Reading a nanobody interface, one change at a time

The target was the N-terminal phage integrase SAM-like domain-containing protein from Bacillota, possibly one domain of a longer protein. Phage integrases are enzymes that cut and rejoin DNA. The binder was a nanobody, a single antibody domain that reaches its target mainly through three loops, CDR1, CDR2 and CDR3. Residues are numbered sequentially along each chain shown.

Target sequence: MTFADFIQLYMKDFEERVKPSTKANKVHPIELKIILFFGKKVLEGIKPTDVHKWQNELKNYRNKNSEGYSETYLRSINNQLTAIFNYAVKYYGLKENPCHKAGTSL
Starting binder sequence: QVQLQESGGGLVQAGGSLRLSCAASGRTDDLFAVGWFRQAPGKEREFVAAVVWIGGFTYYADSVKGRFTISRDNAKNTVFLQMNSLKPEDTAVYYCAGIVNSDTITDEEEYDYWGKGTQVTVSS

Structure prediction before any mutation:
Amino acid sequence: MTFADFIQLYMKDFEERVKPSTKANKVHPIELKIILFFGKKVLEGIKPTDVHKWQNELKNYRNKNSEGYSETYLRSINNQLTAIFNYAVKYYGLKENPCHKAGTSL
Amino acid sequence: QVQLQESGGGLVQAGGSLRLSCAASGRTDDLFAVGWFRQAPGKEREFVAAVVWIGGFTYYADSVKGRFTISRDNAKNTVFLQMNSLKPEDTAVYYCAGIVNSDTITDEEEYDYWGKGTQVTVSS
């Protein structure tokens, strides 16, 4: 399954455990930046080198005002990705979390 | 290339419903998201809703949350906008648009492909 397919399963599991609020107004908790990079990749095929490349792309991003992301924001996004893969290891049979071997540049 | 074709516009009474369709053809695998924008007479074009092509995640402008639902038909490369509880303020030309390589899905300048638009008119 792709990473995007896994995120749908992840969201569905939490919806079944909690009262559905408003499906039409649901705001996805996962940052679109994660989905843009990883969404088409096969979940089990995501390597530490993919995570490292993603971290570097985020670190090097600049907006139209030449502003980059804060270190706190970068750490928050990286923690979100790590948590997603930890969930896959715990509940969906992923053997290891690729974030653990990617380094700590963030 | 991606081609987008809207349908389903028309005249409806306030409180009514319409369902817009956007048929995508061509290299649809290249899409990151499909969105709907609208432009009322004398106003700037504004974001309405988007669905991320992979994974099916949805996003809405505050003005339409709870009333509009965007969805994708996985089998037909078609995006739907179900518009309920319509108000005269929803009167506009509705445009379907596709974004390829940006996550800034609310910014019309980031969209690469555009339909011709379909008129929605809500009478009071």

The structures, and every effect on binding, were computed; nothing here was measured.

The site on the target was largely helical. Its center was a greasy strip, Leu32, Ile35 and Leu36, with Ala4, Ile7 and Gln8 beside it and two lysines, Lys33 and Lys40, at its edges. In the starting binder, CDR1 placed Phe32 on Ile35 and Leu36, while the backbone of Asp29 hydrogen-bonded to Lys40. CDR2 supplied Ile54, Gly55, Phe57 and Tyr59. CDR3 supplied Ile105, against Leu32, and Asp103, which formed a salt bridge with Lys33.

Each step below altered one or two binder residues in the best design so far, called the parent. A change was carried forward only if the new design was predicted to bind better than its parent.

Step 1. In the F57Y + Y59Q variant, the bond with the target was predicted to be weaker than in the parent, so the parent stayed. Both residues sit in CDR2. Phe57 had rested on the target's Ile7, Gln8 and Ile35, and Tyr59 on Leu32. Neither replacement could be placed reliably by the model. Both changes added polarity beside greasy target residues, which may have cost binding, though the two effects cannot be separated.

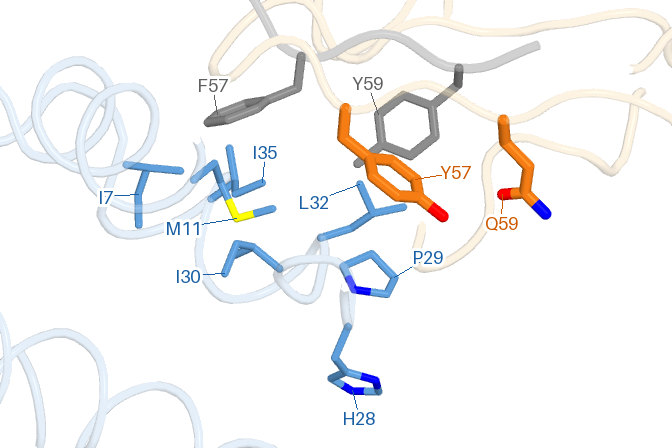
F57Y + Y59Q near Ile7, Met11, His28, Pro29, Ile30, Leu32 and Ile35 of the target, with the old side chains gray, the new ones orange and the target's residues blue. Throughout, dashed lines are the polar contacts of just the one model drawn; the description keeps to bonds found in a majority of the models.

Step 2. Tagged D30G, the binder was now expected to bind the target less readily, and the parent was kept. Asp30, in CDR1, had made only slight contact with the target's Lys40. Glycine has no side chain to offer there, and its placement was uncertain. So small a lost contact does not clearly explain the result.

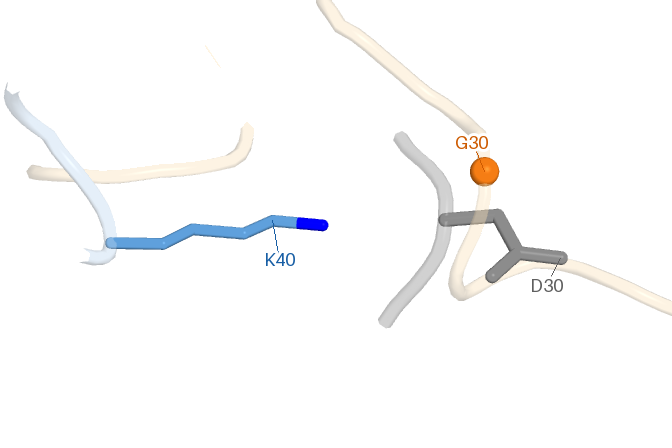
D30G beside Lys40 of the target.

Step 3. Here is the call for I54F + Y59H: predicted binding was down, and the parent stood. In CDR2, Ile54 had packed against the target's Ala4, Gly39 and Lys40, and Tyr59 against Leu32. The model gave no dependable position for either new side chain. Phenylalanine is larger than isoleucine and may have fitted this spot poorly, but the histidine could equally have been at fault.

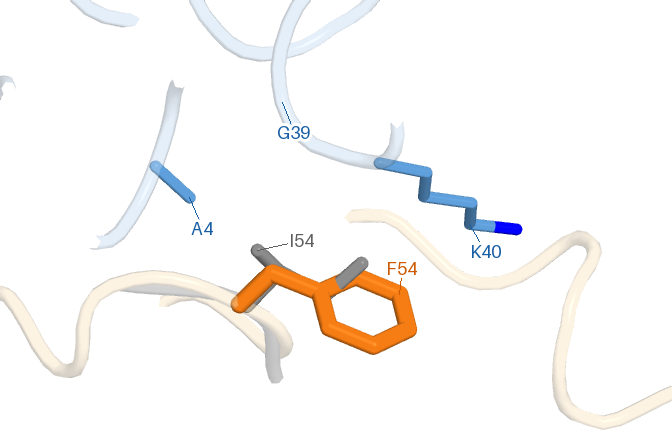
I54F beside Ala4, Gly39 and Lys40 of the target.

Step 4. The outcome of G55V + I105L for engagement of the target was a large predicted improvement, and this design became the parent. In CDR2, Gly55 had offered only a backbone hydrogen bond to the target's Gln8. Val55 replaced that bond with packing on Ala4, Gln8 and Ile35. In CDR3, Leu105 stayed on Leu32, as Ile105 had. Nearby, Val52 now met Leu32, while Phe57 gave up Ile7 and Gln8. The added greasy surface at 55 probably helped, but this step alone could not divide the credit.

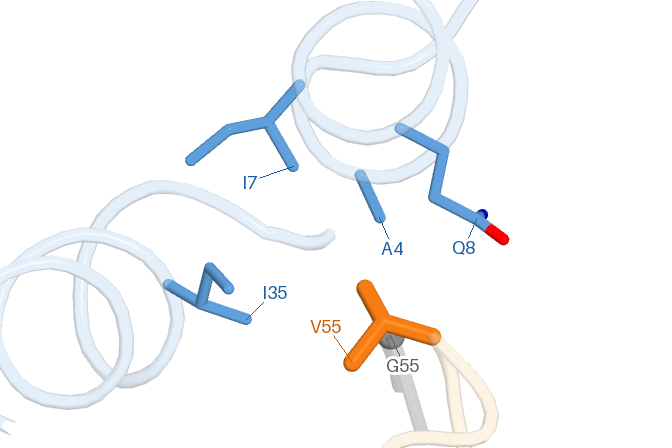
G55V beside Ala4, Ile7, Gln8 and Ile35 of the target.

Step 5. The F57W variant was thought to leave this binder better able to bind the target, and it became the parent. Phe57 had by now been touching only Ile35 of the target. Trp57 kept that contact and added His28, Glu31 and Leu32. Two neighbors paid a little: Ile54 lost Ile35 and Tyr59 lost Leu32. With only one residue altered, the gain belongs to this change, and the likely reason is the broader aromatic surface of tryptophan.

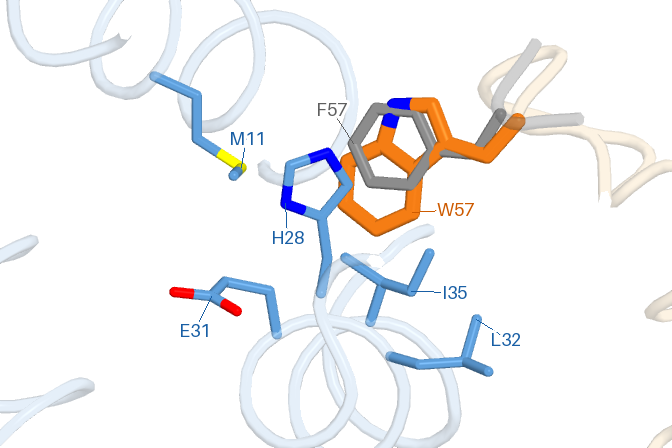
F57W among Met11, His28, Glu31, Leu32 and Ile35 of the target.

Step 6. In the Y59N + D103Y variant, the bond with the target was predicted to be weaker than in the parent, which was retained. Asn59 still reached the target's Val27, as Tyr59 had. In CDR3, Tyr103 kept the packing on Leu32, Lys33 and Leu36 and gained a hydrogen bond to Tyr69, but the salt bridge from Asp103 to Lys33 was gone. So was one between the binder's Asp107 and the target's Lys64. The lost charge pairing may have outweighed the new contacts.

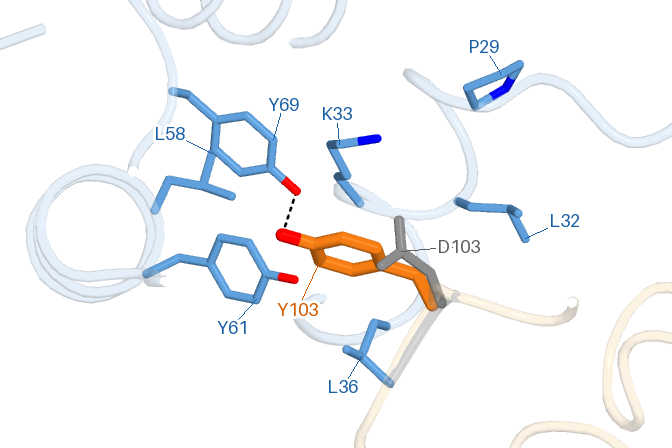
D103Y among Pro29, Leu32, Lys33, Leu36, Leu58, Tyr61 and Tyr69 of the target.

Step 7. Tagged D30L, the binder was now predicted to bind the target about as before, and the parent was kept. Asp30 had only grazed Lys40, and Leu30 found no lasting contact. A negative charge at this edge of CDR1 therefore seemed to matter little, so losing it is unlikely to be the whole story of D30G.

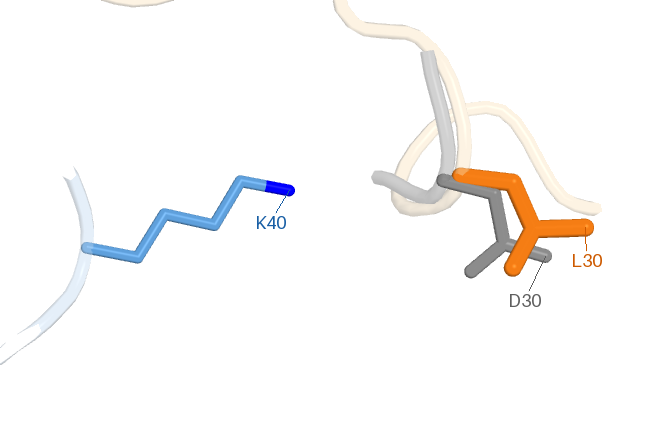
D30L beside Lys40 of the target.

Step 8. Here is the call for D107E: predicted binding was flat, and the parent remained. In CDR3, Asp107 had formed a salt bridge with the target's Lys64. Glu107 carries the same charge on a longer side chain, yet it made only slight contact with that lysine. The salt bridge at this position appeared to contribute little.

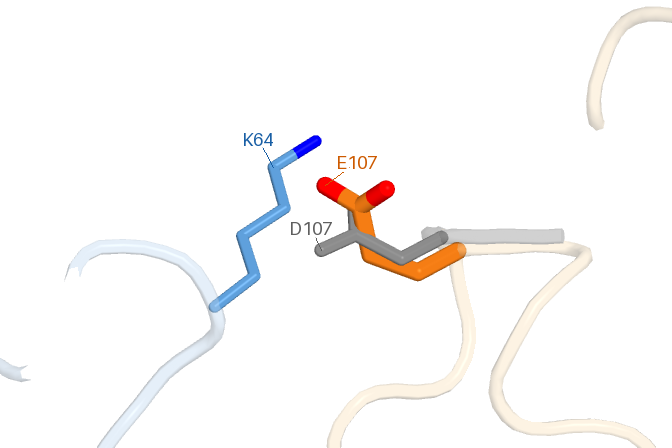
D107E beside Lys64 of the target.

Step 9. The outcome of W57F + D103P for engagement of the target was a predicted loss, and the parent stayed. Phe57 traded the tryptophan's contacts with His28, Glu31 and Leu32 for Gln8, Met11 and Val27, keeping Ile35. Pro103 still lay on Leu32 and Lys33, but without a charge it could not form the salt bridge to Lys33. Less aromatic surface and a missing charge pair are both plausible causes, and they arrived together.

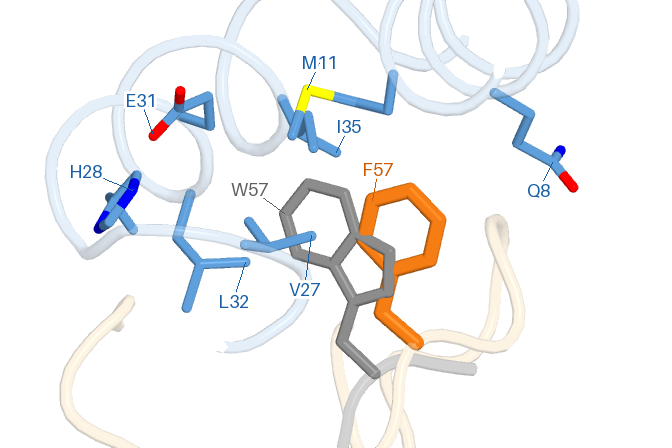
W57F among Gln8, Met11, Val27, His28, Glu31, Leu32 and Ile35 of the target.

Step 10. The F32V + I54L variant was thought to leave this binder far less able to bind the target, so the parent was kept. In CDR1, Phe32 had covered Leu32, Ile35 and Leu36 of the target; the smaller Val32 held only Leu36. In CDR2, Leu54 kept Gly39 and Lys40 but lost Ala4. Much greasy contact disappeared, which probably accounts for the size of the drop, though not for each residue's share.

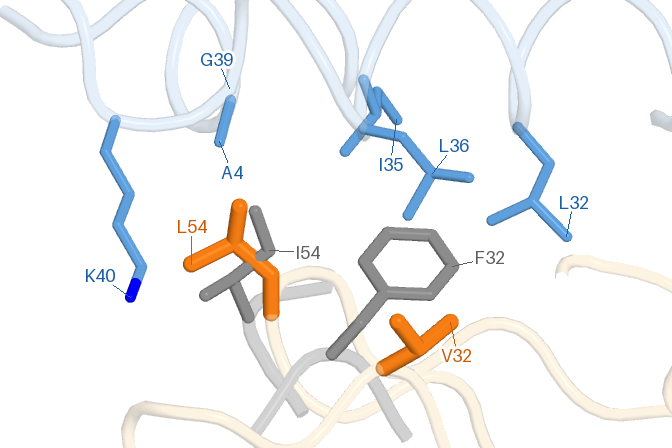
F32V + I54L among Ala4, Leu32, Ile35, Leu36, Gly39 and Lys40 of the target.

Step 11. In the W53L + Y59T variant, the bond with the target was predicted to be stronger than in the parent, and this design took its place. Both changes lie in CDR2. Neither Trp53 nor Leu53 had a steady contact with the target, and Thr59 kept Val27, as Tyr59 had. The visible gains were next door: Trp57 added Lys26 and Val27, and the backbone of Thr58 hydrogen-bonded to that of Asn25. A smaller residue at 59 may have left the tryptophan more room, but the contacts do not settle which change mattered.

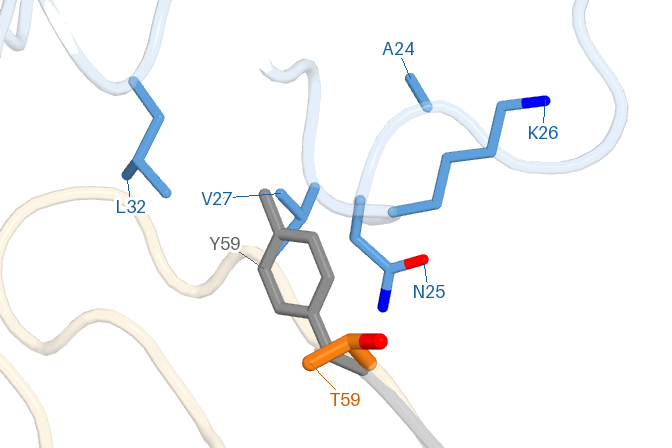
Y59T among Ala24, Asn25, Lys26, Val27 and Leu32 of the target.

Step 12. Tagged V52I, the binder was now predicted to bind the target far less readily, and the parent stood. Val52, in CDR2, had packed on Leu32. Ile52 kept that contact and added Val27, yet Trp57 lost Lys26, His28 and Leu32. New hydrogen bonds from Asn101 to Lys33 and from Asp103 to Tyr69 did not make up for it. The slightly bulkier side chain probably disturbed its neighbor.

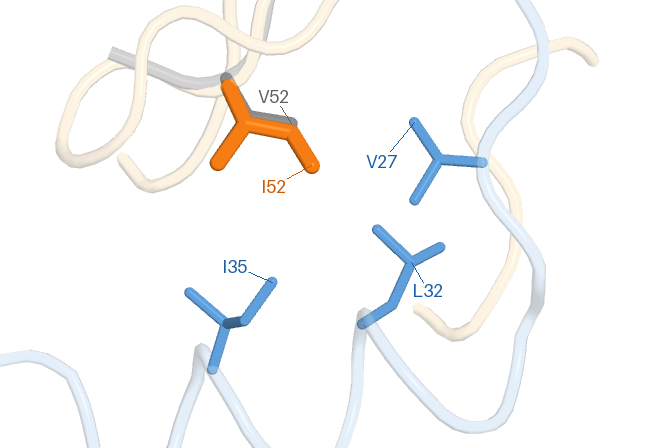
V52I beside Val27, Leu32 and Ile35 of the target.

Step 13. Here is the call for D29Y: predicted binding was about flat, and the parent was kept. In CDR1, residue 29 bonded to the target's Lys40 through its backbone, and that bond survived the change. The tyrosine ring also packed on Lys40, without predicted benefit. The side chain here seemed to matter less than the backbone contact.

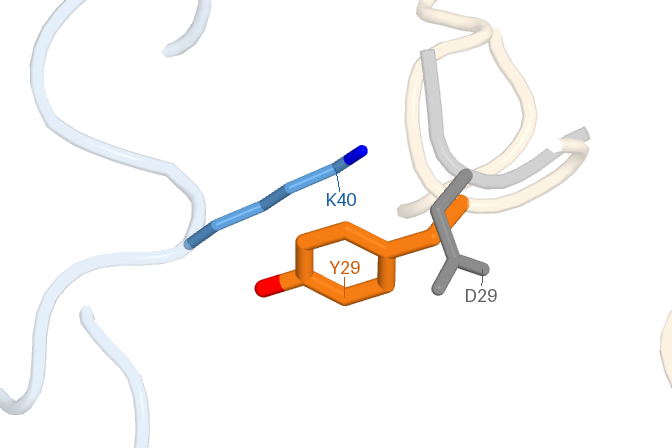
D29Y beside Lys40 of the target.

Step 14. The outcome of V55G for engagement of the target was a large predicted loss, so the parent remained. Gly55 recovered the backbone hydrogen bond to Gln8 but gave up the valine's packing on Ala4, Gln8 and Ile35. Val52 also lost Leu32, and Trp57 lost Lys26 and His28. As a lone change, it ties the loss to position 55: the greasy side chain appeared worth much more than the hydrogen bond.

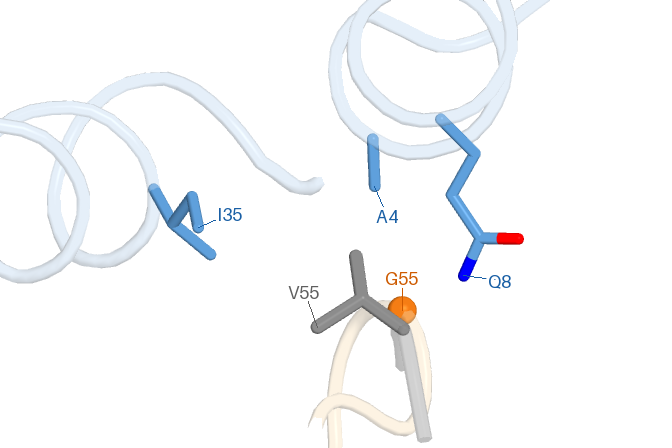
V55G beside Ala4, Gln8 and Ile35 of the target.

Step 15. The D29E + F32Y variant was thought to leave this binder less able to bind the target, and the parent stayed. Glu29 preserved the backbone bond to Lys40. Tyr32 preserved the packing on Leu32, Ile35 and Leu36, and its side chain added a hydrogen bond to the backbone of Leu32. The listed contacts therefore do not explain the loss. One possibility is that the extra hydroxyl group was poorly suited to a greasy patch.

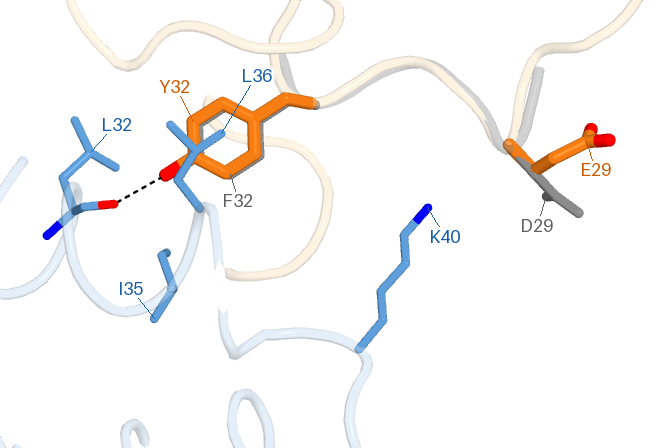
D29E + F32Y among Leu32, Ile35, Leu36 and Lys40 of the target.

Step 16. In the I54P + S102P variant, the bond with the target was predicted to be far weaker than in the parent, which was kept. Pro54 touched only Ile35, where Ile54 had held Ala4, Gly39 and Lys40. In CDR3, Pro102 gained packing on Leu32 and a backbone hydrogen bond to Lys33. Elsewhere, Val52 lost Leu32 and Trp57 lost Lys26 and His28. The shrunken CDR2 contact probably hurt, but the pair leaves each proline's part unknown.

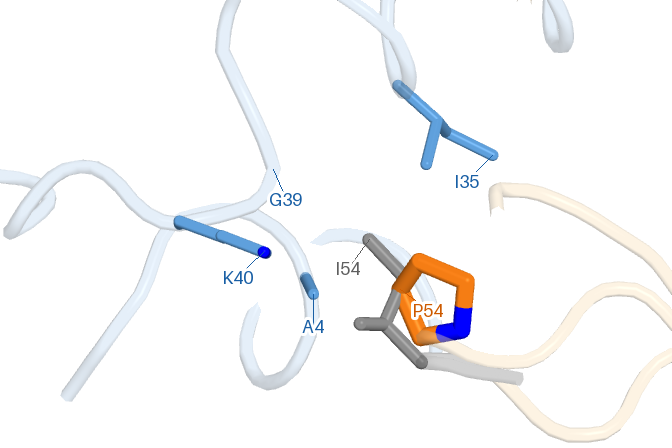
I54P beside Ala4, Ile35, Gly39 and Lys40 of the target.

Step 17. Tagged V52Y, the binder was now predicted to bind the target far less readily, and the parent stood. Tyr52 still packed on Leu32, but the whole binder shifted on the target. Phe32 lost Leu32, and Ile54 lost Ala4 and Gly39. A large ring in place of a small valine probably forced the surrounding contacts apart.

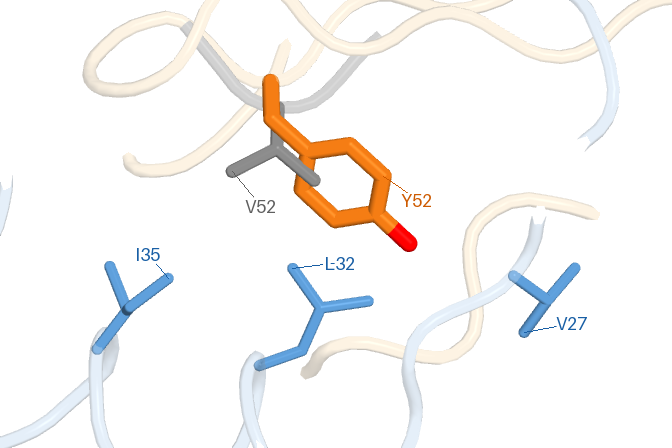
V52Y beside Val27, Leu32 and Ile35 of the target.

Step 18. Here is the call for S102A + D103Q: predicted binding was down, and the parent was kept. Ala102 made the same slight contact with Leu36 as Ser102. Gln103 packed on Tyr61 and Tyr69 and hydrogen-bonded to Tyr69, but it lacked the charge for a salt bridge with Lys33 and left Leu32. Val52 and Trp57 also lost Leu32. Losing the charge pair is a likely cause, though two residues had changed.

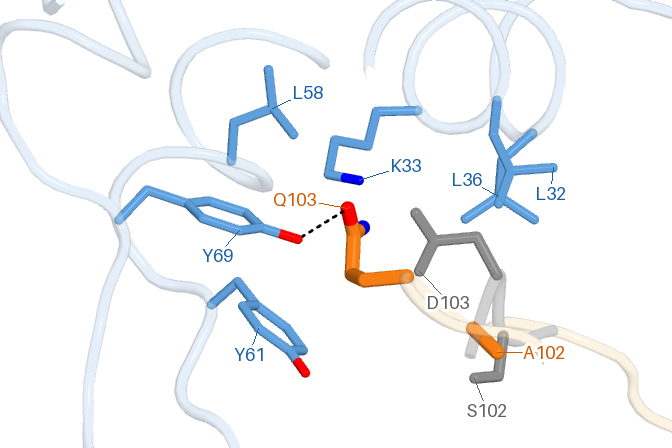
S102A + D103Q among Leu32, Lys33, Leu36, Leu58, Tyr61 and Tyr69 of the target.

The best design overall was the one from step 11, which carried G55V, I105L, F57W, W53L and Y59T. It was predicted to bind far better than the starting binder.

Final binder sequence: QVQLQESGGGLVQAGGSLRLSCAASGRTDDLFAVGWFRQAPGKEREFVAAVVLIVGWTTYADSVKGRFTISRDNAKNTVFLQMNSLKPEDTAVYYCAGIVNSDTLTDEEEYDYWGKGTQVTVSS

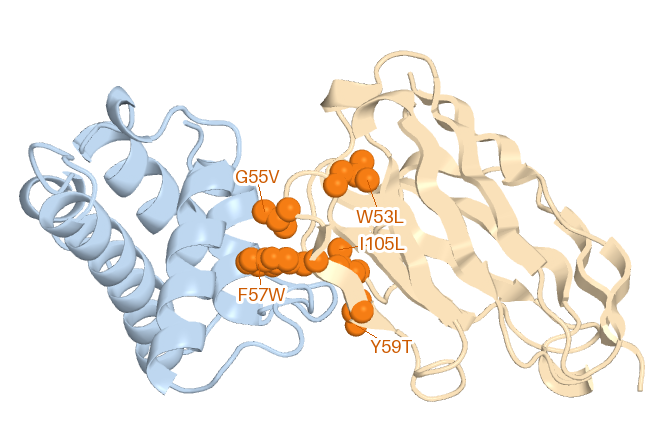
The whole final complex, with the target pale blue, the binder pale orange, and the side chains that differ from the start shown as orange spheres.

What this target wants from a binder

The predictions favor a snug, greasy CDR2 over the strip formed by Leu32 and Ile35. Position 55 wants a valine, which reaches Ala4, Gln8 and Ile35; glycine there was costly when tested alone. Position 57 wants tryptophan, whose broad ring spans the strip and the neighboring loop around Lys26 to His28. Position 52 wants to stay a small valine, since both isoleucine and tyrosine, each tried alone, were predicted to be far worse.

Other preferences are less certain because the changes came in pairs. Isoleucine at 54 and phenylalanine at 32 look worth keeping: every design that replaced either one was predicted to bind less well. The same holds for aspartate at 103, whose charge pairs with Lys33. Threonine at 59 and leucine at 53 and 105 belong to the best design, but their separate contributions are unknown.

The rim appears more forgiving. Position 29 mainly offers its backbone to Lys40 and tolerated tyrosine. Position 30 tolerated leucine but not glycine, and position 107 tolerated glutamate.

What to avoid, by these predictions, is extra bulk at 52, lost greasy surface at 55, and trading the charge at 103 for other contacts. A new hydrogen bond is no guarantee either: several designs gained one and were still predicted to bind less well.